Recognition of a hemerythrin-like protein by a minibinder

A protein surface that mixes carboxylates with hydrocarbon poses an awkward problem for a binding partner. Charged groups are costly to strip of water, nonpolar groups favor burial, and the two kinds can lie within one turn of a helix. The target here, a hemerythrin-like domain-containing protein from Gammaproteobacteria, presents such a surface along a helix and the loop that follows it. Its partner is a minibinder of 69 residues, with an N-terminal loop and two helices.

Target sequence: MLQSLQQDHQNIAKLLKVLEQKLAHIRNEKAVKYKLIAHIISYMQEYADRYHHPKEDLIYDYYVKYRVVEDDLSNQLKKQHENLMAMTDELSDILDIILLDAVVPLDQFSDKLEAFINAQWEHLNYEEDVVFPALKRHLTADDWRAIEQSWQHGNYEDPLFGHRVHEQYKALSERIKLSQPQEEE

Starting binder sequence: QYISDDENFGGLSPAEKLQRWIRGLRALIAPVADVLENKAGQLSPLEKRRLTAKYDRKRDFLRMYLARQ

Here is the predicted structure of the unmutated complex.
């Protein structure tokens, strides 16, 4: 379970790097394909917010309830997930307007995109550097088995990074593959 | 400074672009309003809050464009 969450974090990090490149282009008044950004934001809504974060919340609730003396950690991480989801929803709504070819103030969009990128990195790094190491130290194989049995969403395959890429993400998937340096080695 | 994807509306006057923006935004709002008015009982409290925020943000943009007529 933890290894699949760490793979999700590696995948999300790839998307955040693409968004950073797009933000730099926007701020230098260079051409940007906003549909690509919209697909990244749709992935964050459809997979990260719907499956990845709820799976983390289940683990954090178990850890606080059965293994930990610090009882506000799960609430703090849930609030971070809720804040990220609200930021994602706001960007999705602005992108809908941009894709109508309607006028949106540049600073309004670019500032919110930057805040989103920074919040996503800050949360992801905190989980990888602090929270996940603590889970590895304190949860036993029996604990992970119990958590996995309580997870009720099944084996939902990642629609962008799985072996069967959903139609709406095929262009984005190709864009990401072209950016990977391992293919050149 | 403003962001736009002009590829969708090339060759239109400013007034025609504004009318297309208004029509497109109404089309985006309508299904959200329908779910909130007619299907709210099928939504969790979280889902209802998210759709309400979506409706409010899109309506605010619509009001901004209507004021430009």
């Amino acid at each position: 379970m933890l290894q699949s969450l760490q793979q999700d974090h590696q995948n999300i990090a790839k998307l955040l790097k693409v968004l950073e490149q797009k933000l730099a282009h926007i701020r230098n008044e260079k051409a940007v394909k906003y549909k690509l950004i919209a697909h990244i934001i749709s992935y964050m809504q459809e997979y990260a917010d719907r499956y990845h974060h709820p799976k983390e919340d289940l683990i954090y609730d178990y850890y606080v309830k059965y293994r930990v003396v610090e009882d506000d950690l799960s609430n703090q991480l849930k609030k971070q997930h809720e804040n990220l989801m609200a930021m994602t929803d706001e960007l999705s709504d602005i992108l809908d307007i941009i894709l109508l070819d309607a006028v949106v103030p540049l600073d309004q969009f670019s500032d919110k995109l930057e805040a989103f990128i920074n919040a996503q990195w800050e949360h992801l790094n905190y989980e990888e550097d602090v929270v996940f190491p603590a889970l590895k130290r304190h949860l036993t194989a029996d604990d992970w088995r119990a958590i996995e049995q309580s997870w009720q969403h099944g084996n939902y395959e990642d629609p962008l990074f799985g072996h069967r890429v959903h139609e709406q993400y095929k262009a984005l998937s190709e864009r990401i593959k072209l950016s990977q340096p391992q293919e050149e080695e | 400074q403003y962001i736009s994807d002009d590829e969708n509306f090339g060759g239109l006057s400013p007034a025609e672009k504004l009318q297309r923006w208004i029509r497109g935004l109404r089309a985006l709002i309508a299904p959200v309003a329908d779910v909130l008015e007619n299907k709210a009982g099928q939504l969790s409290p979280l889902e209802k809050r998210r759709l309400t925020a979506k409706y409010d943000r899109k309506r605010d943009f619509l009001r901004m464009y209507l004021a430009r007529q």

All structures and binding effects described here are computed predictions, and none is an experimental measurement.

In the starting complex, the binder's second helix lays Arg50, Lys54, Arg57 and Lys58 along the target's acidic stretch of Asp89, Glu90, Asp93 and Asp96. Binder Leu25, Phe61 and Tyr65 gather around target Ile97, while binder Trp21 meets the target loop at Asp101, Ala102 and Val103. Each mutant is made from, and compared with, the current lead, meaning the best design up to that point. The starting binder is the first lead.

1. Predicted binding after A53Y is far worse than that of the current lead. Binder Ala53, in the second helix, only grazes target Asp93, and with tyrosine there the complex cannot be modelled reliably. A rigid aromatic ring may be hard to accommodate beside the acidic stretch, although no particular clash can be identified. Alanine stays.

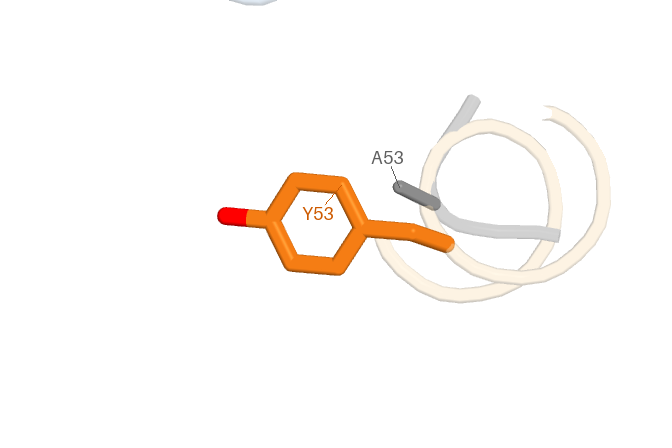
A53Y is overlaid on the lead's pose with no target residue near enough to draw; close-ups show the old side chain in gray, the new one in orange and target residues in blue. These views use one predicted model apiece and draw its polar contacts as dashes; the discussion ignores those that don't recur across predictions.

2. Per the model, binding after R57H moves sharply downward. Binder Arg57, in the second helix, rests against target Glu90 and forms a salt bridge with Asp93, whereas the mutant has no dependable placement on the target. Histidine is shorter and mostly uncharged at neutral pH, so it probably supplies neither the reach nor the charge for this ion pair. Arginine is retained.

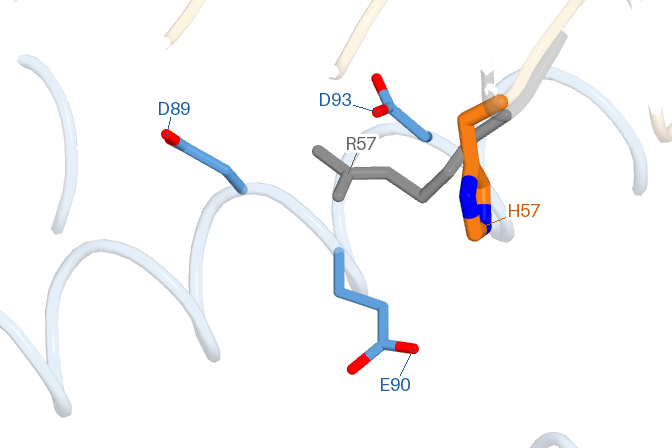
R57H is superposed on the lead's pose beside target Asp89, Glu90 and Asp93.

3. The next mutant carries D5E and A53L, and its predicted affinity is roughly maintained. In the binder's loop, Asp5 has no lasting contact, while the longer Glu5 hydrogen-bonds to the backbone of target Tyr34 and, through its own backbone, to target Asp101. Binder Leu53 brushes target Asp93 much as alanine does. The new bonds bring no evident net gain, perhaps because they replace bonds to water, and neither mutation is kept.

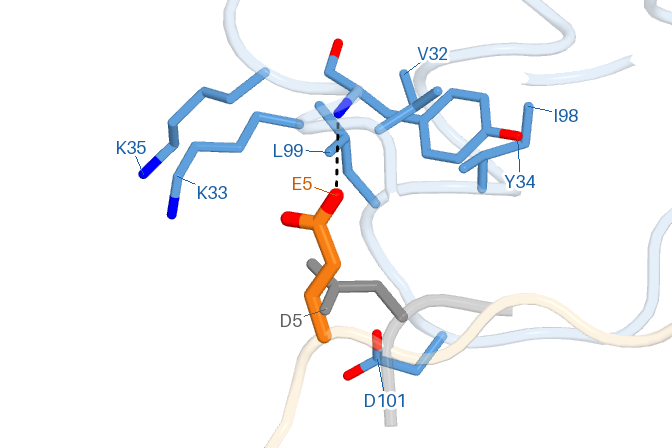
D5E is shown with target residues including Tyr34, Ile98 and Asp101.

4. The combination of I3Y and W21I is, by computation, approximately affinity-neutral. Ile3, in the binder's loop, lies against target Tyr34 and Ile98, but Tyr3 finds no stable partner. In the first helix, Trp21 covers target Asp101, Ala102 and Val103 and hydrogen-bonds to the Asp101 backbone; Ile21 touches only Ala102. The binder also shifts, and its Lys54 loses a salt bridge to target Asp96. The contacts do not explain why these losses cost so little. The lead is unchanged.

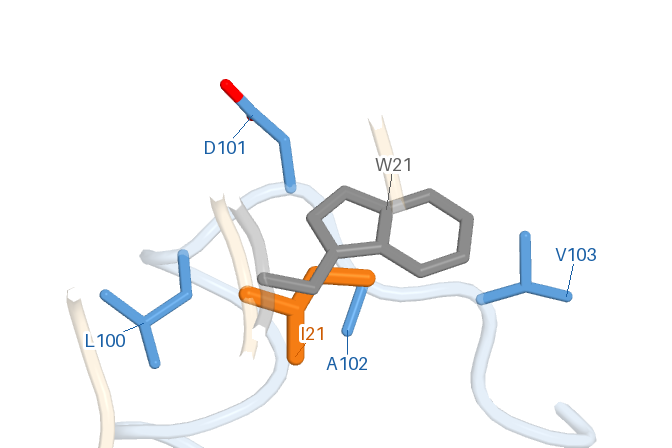
W21I is shown against target Leu100, Asp101, Ala102 and Val103.

5. With D5Y, the binder is expected to bind about as tightly as the current lead. Tyrosine gives this previously unengaged loop position contacts with target Lys35 and Leu99, while the salt bridge from binder Lys54 to target Asp96 disappears. Gain and loss may offset each other, and the mutation is not carried forward.

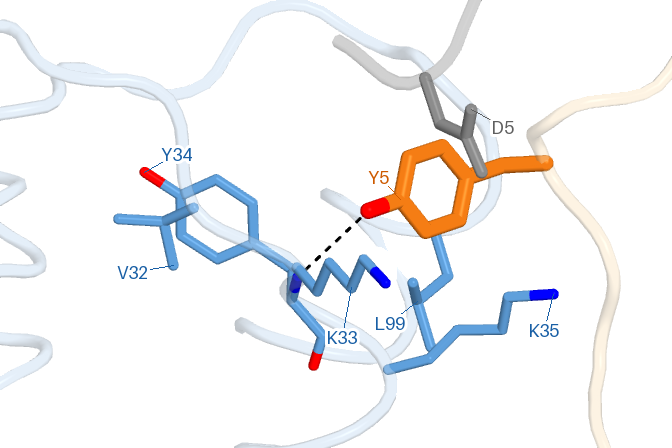
D5Y is shown near target Tyr34, Lys35 and Leu99, with the lead superposed on the mutant's pose.

6. Modelled binding after L25M is worse than that of the current lead. Leu25, in the binder's first helix, contacts target Ile97; methionine meets Leu100 instead. Binder Trp21 likewise trades target Val103 for Leu100, binder Tyr65 loses its hydrogen bond to the Val103 backbone, and binder Lys54 loses its bridge to Asp96. The longer side chain appears to unsettle its neighbors, despite being similarly nonpolar. The mutation is dropped.

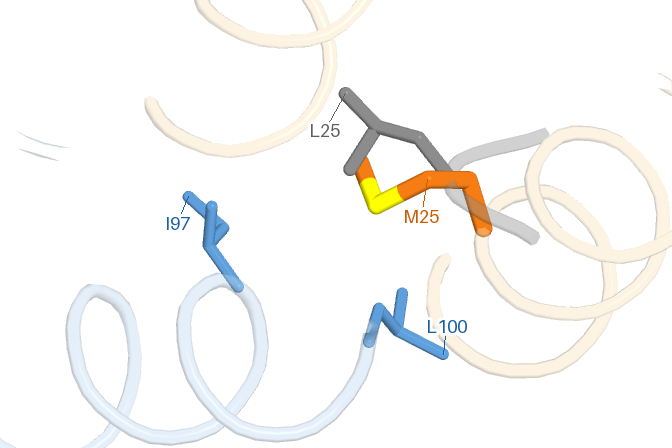
L25M is shown with target Ile97 and Leu100.

7. When Q1A and Y65R are combined, binding moves downward in the model. Binder Gln1 has only a glancing contact with target Pro105, which alanine lacks. Tyr65, late in the second helix, lies against target Ile97 and Ala102 and hydrogen-bonds to the Val103 backbone, whereas Arg65 holds no persistent contact. Binder Trp21 again exchanges Val103 for Leu100, and binder Lys54 parts from Asp96. Loss of the tyrosine is the likelier cause, but the pair does not isolate it. Both mutations are set aside.

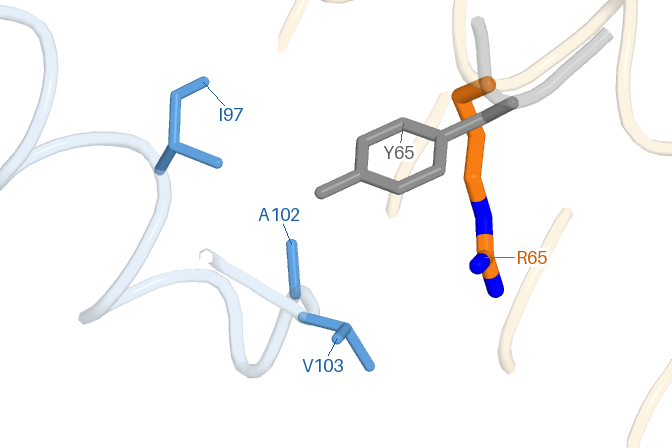
Y65R is shown with target Ile97, Ala102 and Val103.

8. D6A and K58E are introduced together, and predicted affinity worsens greatly. Asp6, in the binder's loop, has no regular partner, but Lys58, in the second helix, forms salt bridges with target Asp93 and Asp96. The mutant yields no trustworthy bound structure. Repulsion between Glu58 and those carboxylates is a plausible reason, although a contribution from D6A cannot be excluded. The current lead stands.

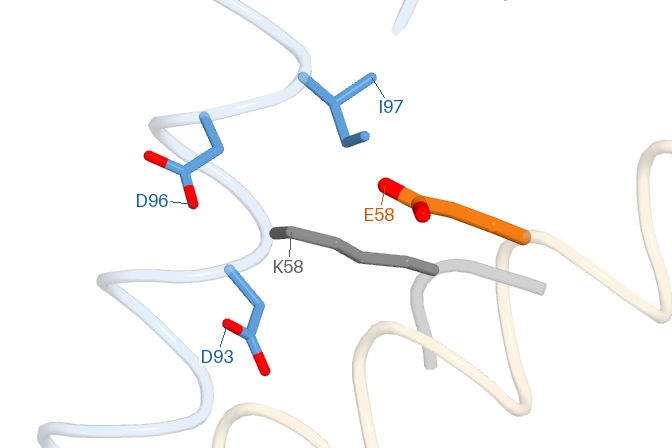
K58E is overlaid on the lead's pose near target Asp93, Asp96 and Ile97.

9. In the modelled complex, K54Y is a strongly affinity-reducing mutation. Binder Lys54, in the second helix, lies along target Asp93 and pairs with both Asp93 and Asp96. With tyrosine, the binding geometry becomes uncertain. A bulky neutral ring presumably cannot compensate these neighboring negative charges as a flexible ammonium side chain can, and lysine is kept.

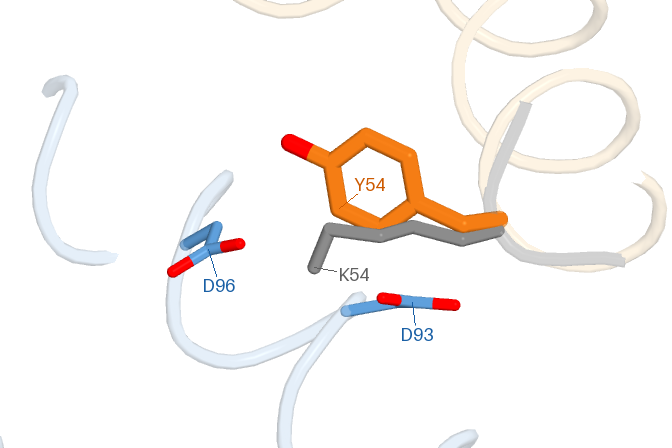
K54Y is shown with target Asp93 and Asp96.

10. With Q1E, the binder is expected to hold the target about as tightly as before. The light touch of its terminal glutamine on target Pro105 vanishes, and glutamate establishes nothing durable in its place. That contact seems to contribute little in this arrangement. Gln1 remains.

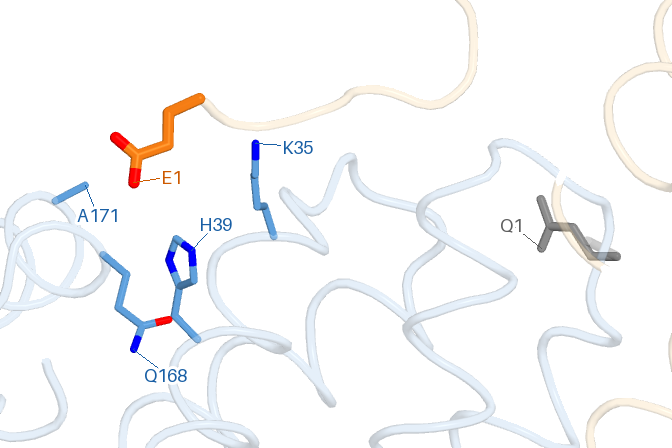
Q1E is shown with target Lys35, His39, Gln168 and Ala171, with the lead superposed on the mutant's pose.

11. Computed binding after S4R and R57E is far worse than that of the current lead. Ser4, in the binder's loop, has no sustained contact to lose, while binder Arg57 engages target Glu90 and Asp93. No reliable complex emerges. Charge reversal beside two carboxylates is the natural suspect, and R57H has already shown the position to be sensitive, though S4R is not tested alone. Neither is adopted.

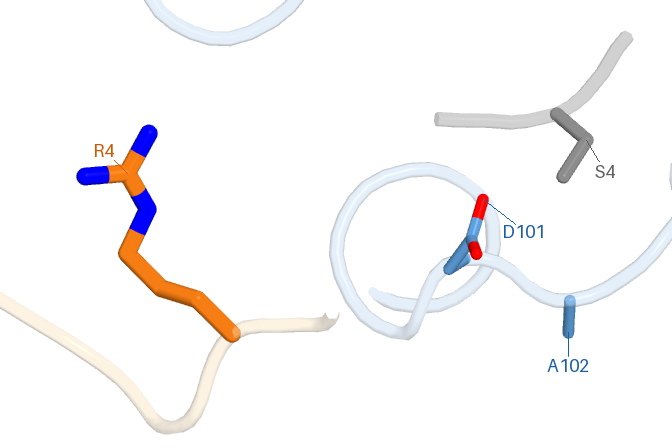
S4R is overlaid on the lead's pose beside target Asp101 and Ala102.

12. Per the model, binding after L25T and K58I moves upward. Binder Thr25 only skims target Ile97, and Ile58 gives up lysine's bridges to Asp93 and Asp96 without finding a steady partner. The binder repositions, losing the contacts of its Trp21, Leu28 and Lys54 with target Val103, Leu100 and Asp96, respectively. In return its loop engages: Ile3 meets target Val104, and Ser4 touches Val103 and hydrogen-bonds to the Ala102 backbone. The benefit may come from this rearrangement, and neither mutation can be credited alone. The double mutant becomes the current lead.

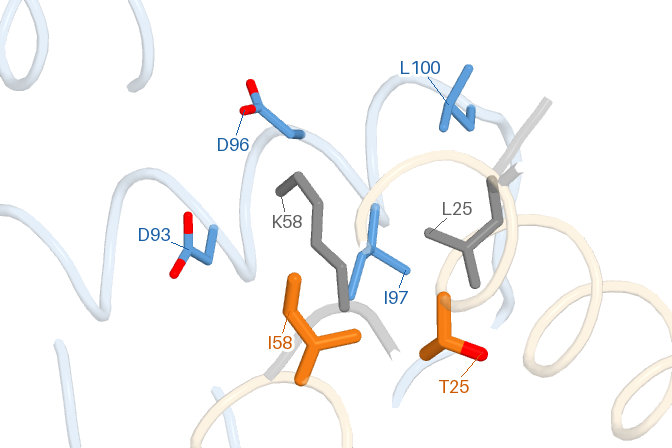
L25T and K58I are shown with target Asp93, Asp96, Ile97 and Leu100.

13. Q1W and I3Y come next, and predicted affinity is greatly worsened. In the current lead, binder Gln1 and Ile3 make backbone-to-backbone hydrogen bonds with target Leu106 and Val104, respectively, and Ile3 nestles among target Tyr34, Val104, Leu106 and Phe109. The mutant cannot be placed with confidence. I3Y is tolerated alongside W21I in mutant 4, so either the more closely seated loop now lacks room for it or Trp1 adds a penalty. Both are discarded.

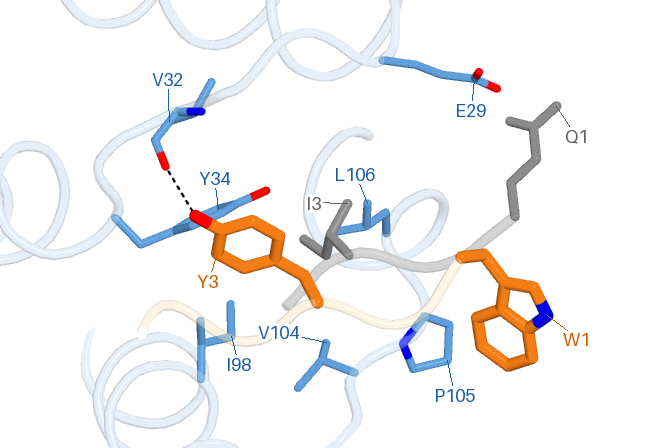
Q1W and I3Y are shown with target residues including Glu29, Tyr34, Val104 and Leu106.

14. On this lead, D5N is computed to be a strongly affinity-reducing mutation. Binder Asp5 touches target Ile98 and lies near the like charge of Asp101. Asparagine keeps the Ile98 contact and removes the charge, which would ordinarily seem helpful. Elsewhere, binder Phe61 loses contact with target Glu90 and Asp93, but the local contacts do not account for so large a decline. The lead keeps Asp5.

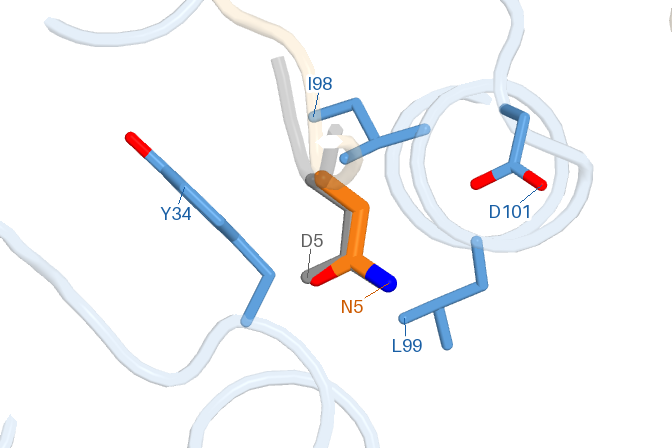
D5N is shown with target Tyr34, Ile98, Leu99 and Asp101.

15. With I58W, the binder is expected to bind more tightly. Where isoleucine makes no lasting contact, tryptophan spreads across target Asp93, Asp96 and Ile97 and hydrogen-bonds to the Asp93 backbone. An indole, with its broad face and NH donor, seems well suited to this border between acidic and nonpolar surface. Binder Ile3, Trp21 and Leu28 regain target Ile98, Val103 and Leu100, respectively, while Ile3 stops packing against Val104 and Ser4 releases Ala102 and Val103. This mutant becomes the current lead.

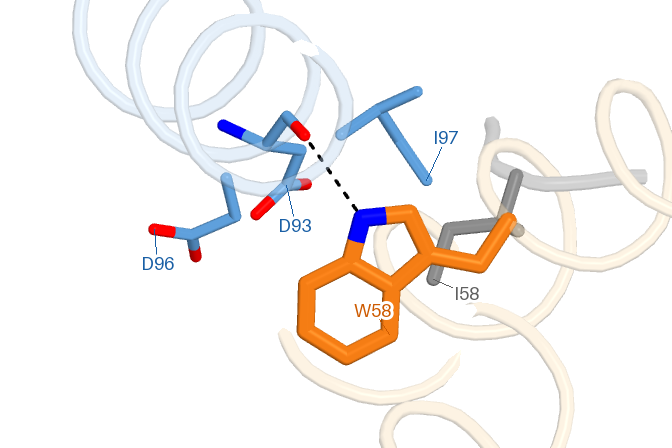
I58W is shown with target Asp93, Asp96 and Ile97.

16. Predicted binding after D5N, now made alongside Trp58, is better than that of the current lead. Binder Asp5 only brushes target Tyr34, Ile98, Leu99 and Asp101, whereas Asn5 settles against Ile98 and hydrogen-bonds to Asp101. An amide can donate a bond to a carboxylate that aspartate would repel. That bond is absent in mutant 14, which suggests that the value of asparagine depends on how the rest of the binder positions the loop. The mutation is carried forward.

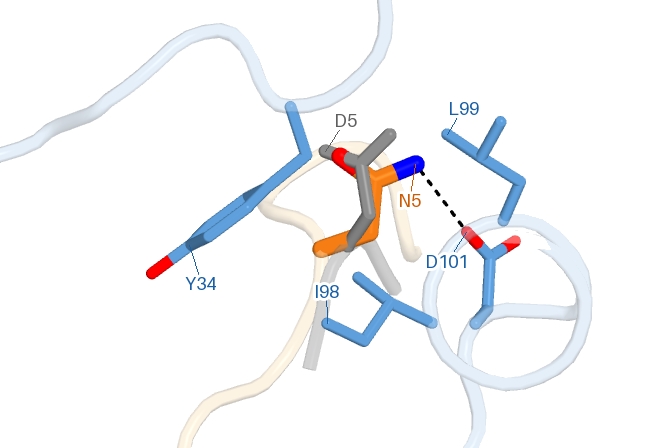
D5N in the Trp58 binder is shown with target Tyr34, Ile98, Leu99 and Asp101.

17. After F61L, modelled binding moves steeply downward. Phe61, in the binder's second helix, spans target Ile94, Ile97 and Val104, and the leucine mutant has no well-defined bound position. Leucine is also hydrophobic, but probably lacks the breadth to cover helix and loop together. Phenylalanine stays.

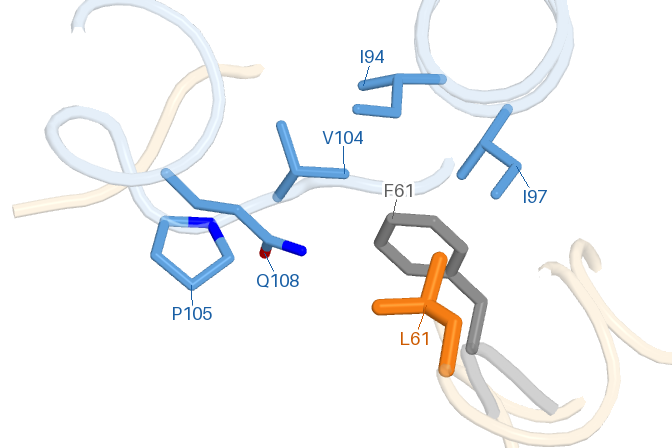
F61L is shown with target Ile94, Ile97, Val104, Pro105 and Gln108.

18. R57Y is introduced, and predicted affinity worsens greatly. Binder Tyr57 touches and hydrogen-bonds to target Glu90, but arginine's packing and salt bridge with Asp93 are gone. The binder shifts: its Ser4 bonds to the target Ala102 backbone, and its Phe9 and Lys17 reach Val103. Meanwhile binder Trp21 loses its hold on Ala102 and the Asp101 backbone, and binder Leu28 leaves Asp96. The new contacts apparently cannot replace the ion pair, consistent with the histidine and glutamate mutants. Arg57 is retained.

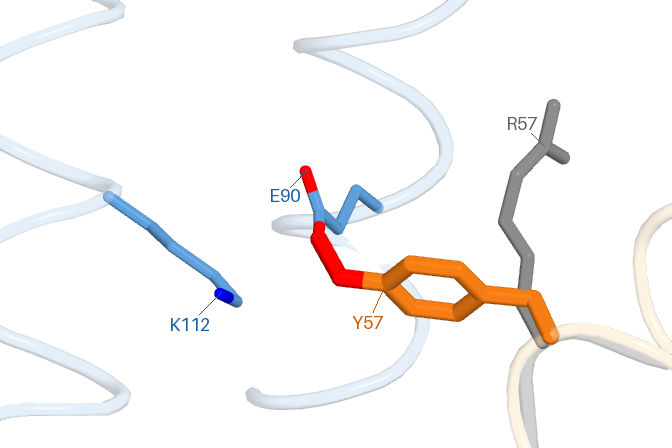
R57Y is shown with target Glu90 and Lys112, with the lead superposed on the mutant's pose.

The best design overall is mutant 16, which differs from the start by D5N, L25T and K58W. It is predicted to bind far better than the starting binder, and its interface is modelled with confidence.

Final binder sequence: QYISNDENFGGLSPAEKLQRWIRGTRALIAPVADVLENKAGQLSPLEKRRLTAKYDRWRDFLRMYLARQ

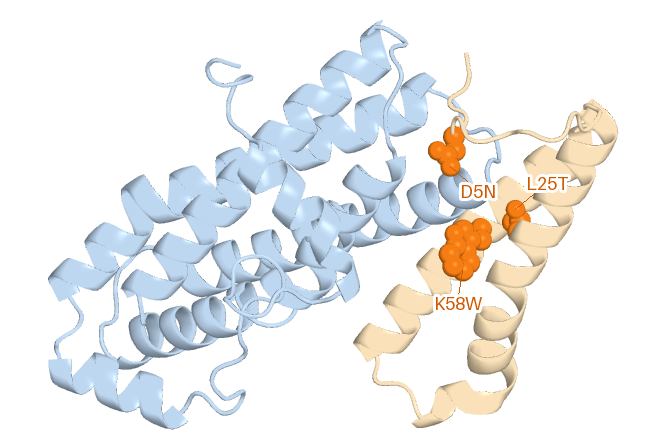
The whole final complex is shown with the target in pale blue, the binder in pale orange and the side chains that differ from the start as orange spheres.

Against the target's acidic stretch, the predictions favor long cationic side chains: binder Arg50 opposite Asp89, and binder Lys54 and Arg57 opposite Asp93. Binder position 58 need not be charged, and does best with tryptophan lying across the boundary to target Ile97. The nonpolar surface and adjoining loop favor aromatic residues, with binder Phe61 over Ile94, Ile97 and Val104, and binder Tyr65 combining packing with a hydrogen bond to the target backbone. Binder Trp21 does likewise, though it appears more replaceable. In the binder's loop, the favored arrangement pairs the backbones of Gln1 and Ile3 with the target, seats Ile3 among hydrophobic residues, and uses asparagine at position 5 where it can bond to target Asp101.

The predictions disfavor acidic residues facing the target's acidic stretch, replacement of binder Lys54 or Arg57 by neutral rings, tyrosine at binder position 53, methionine at 25 and leucine at 61. They also caution against crowding a closely seated N-terminal loop with aromatic side chains, and against assuming that a mutation keeps its effect once the surrounding interface has changed.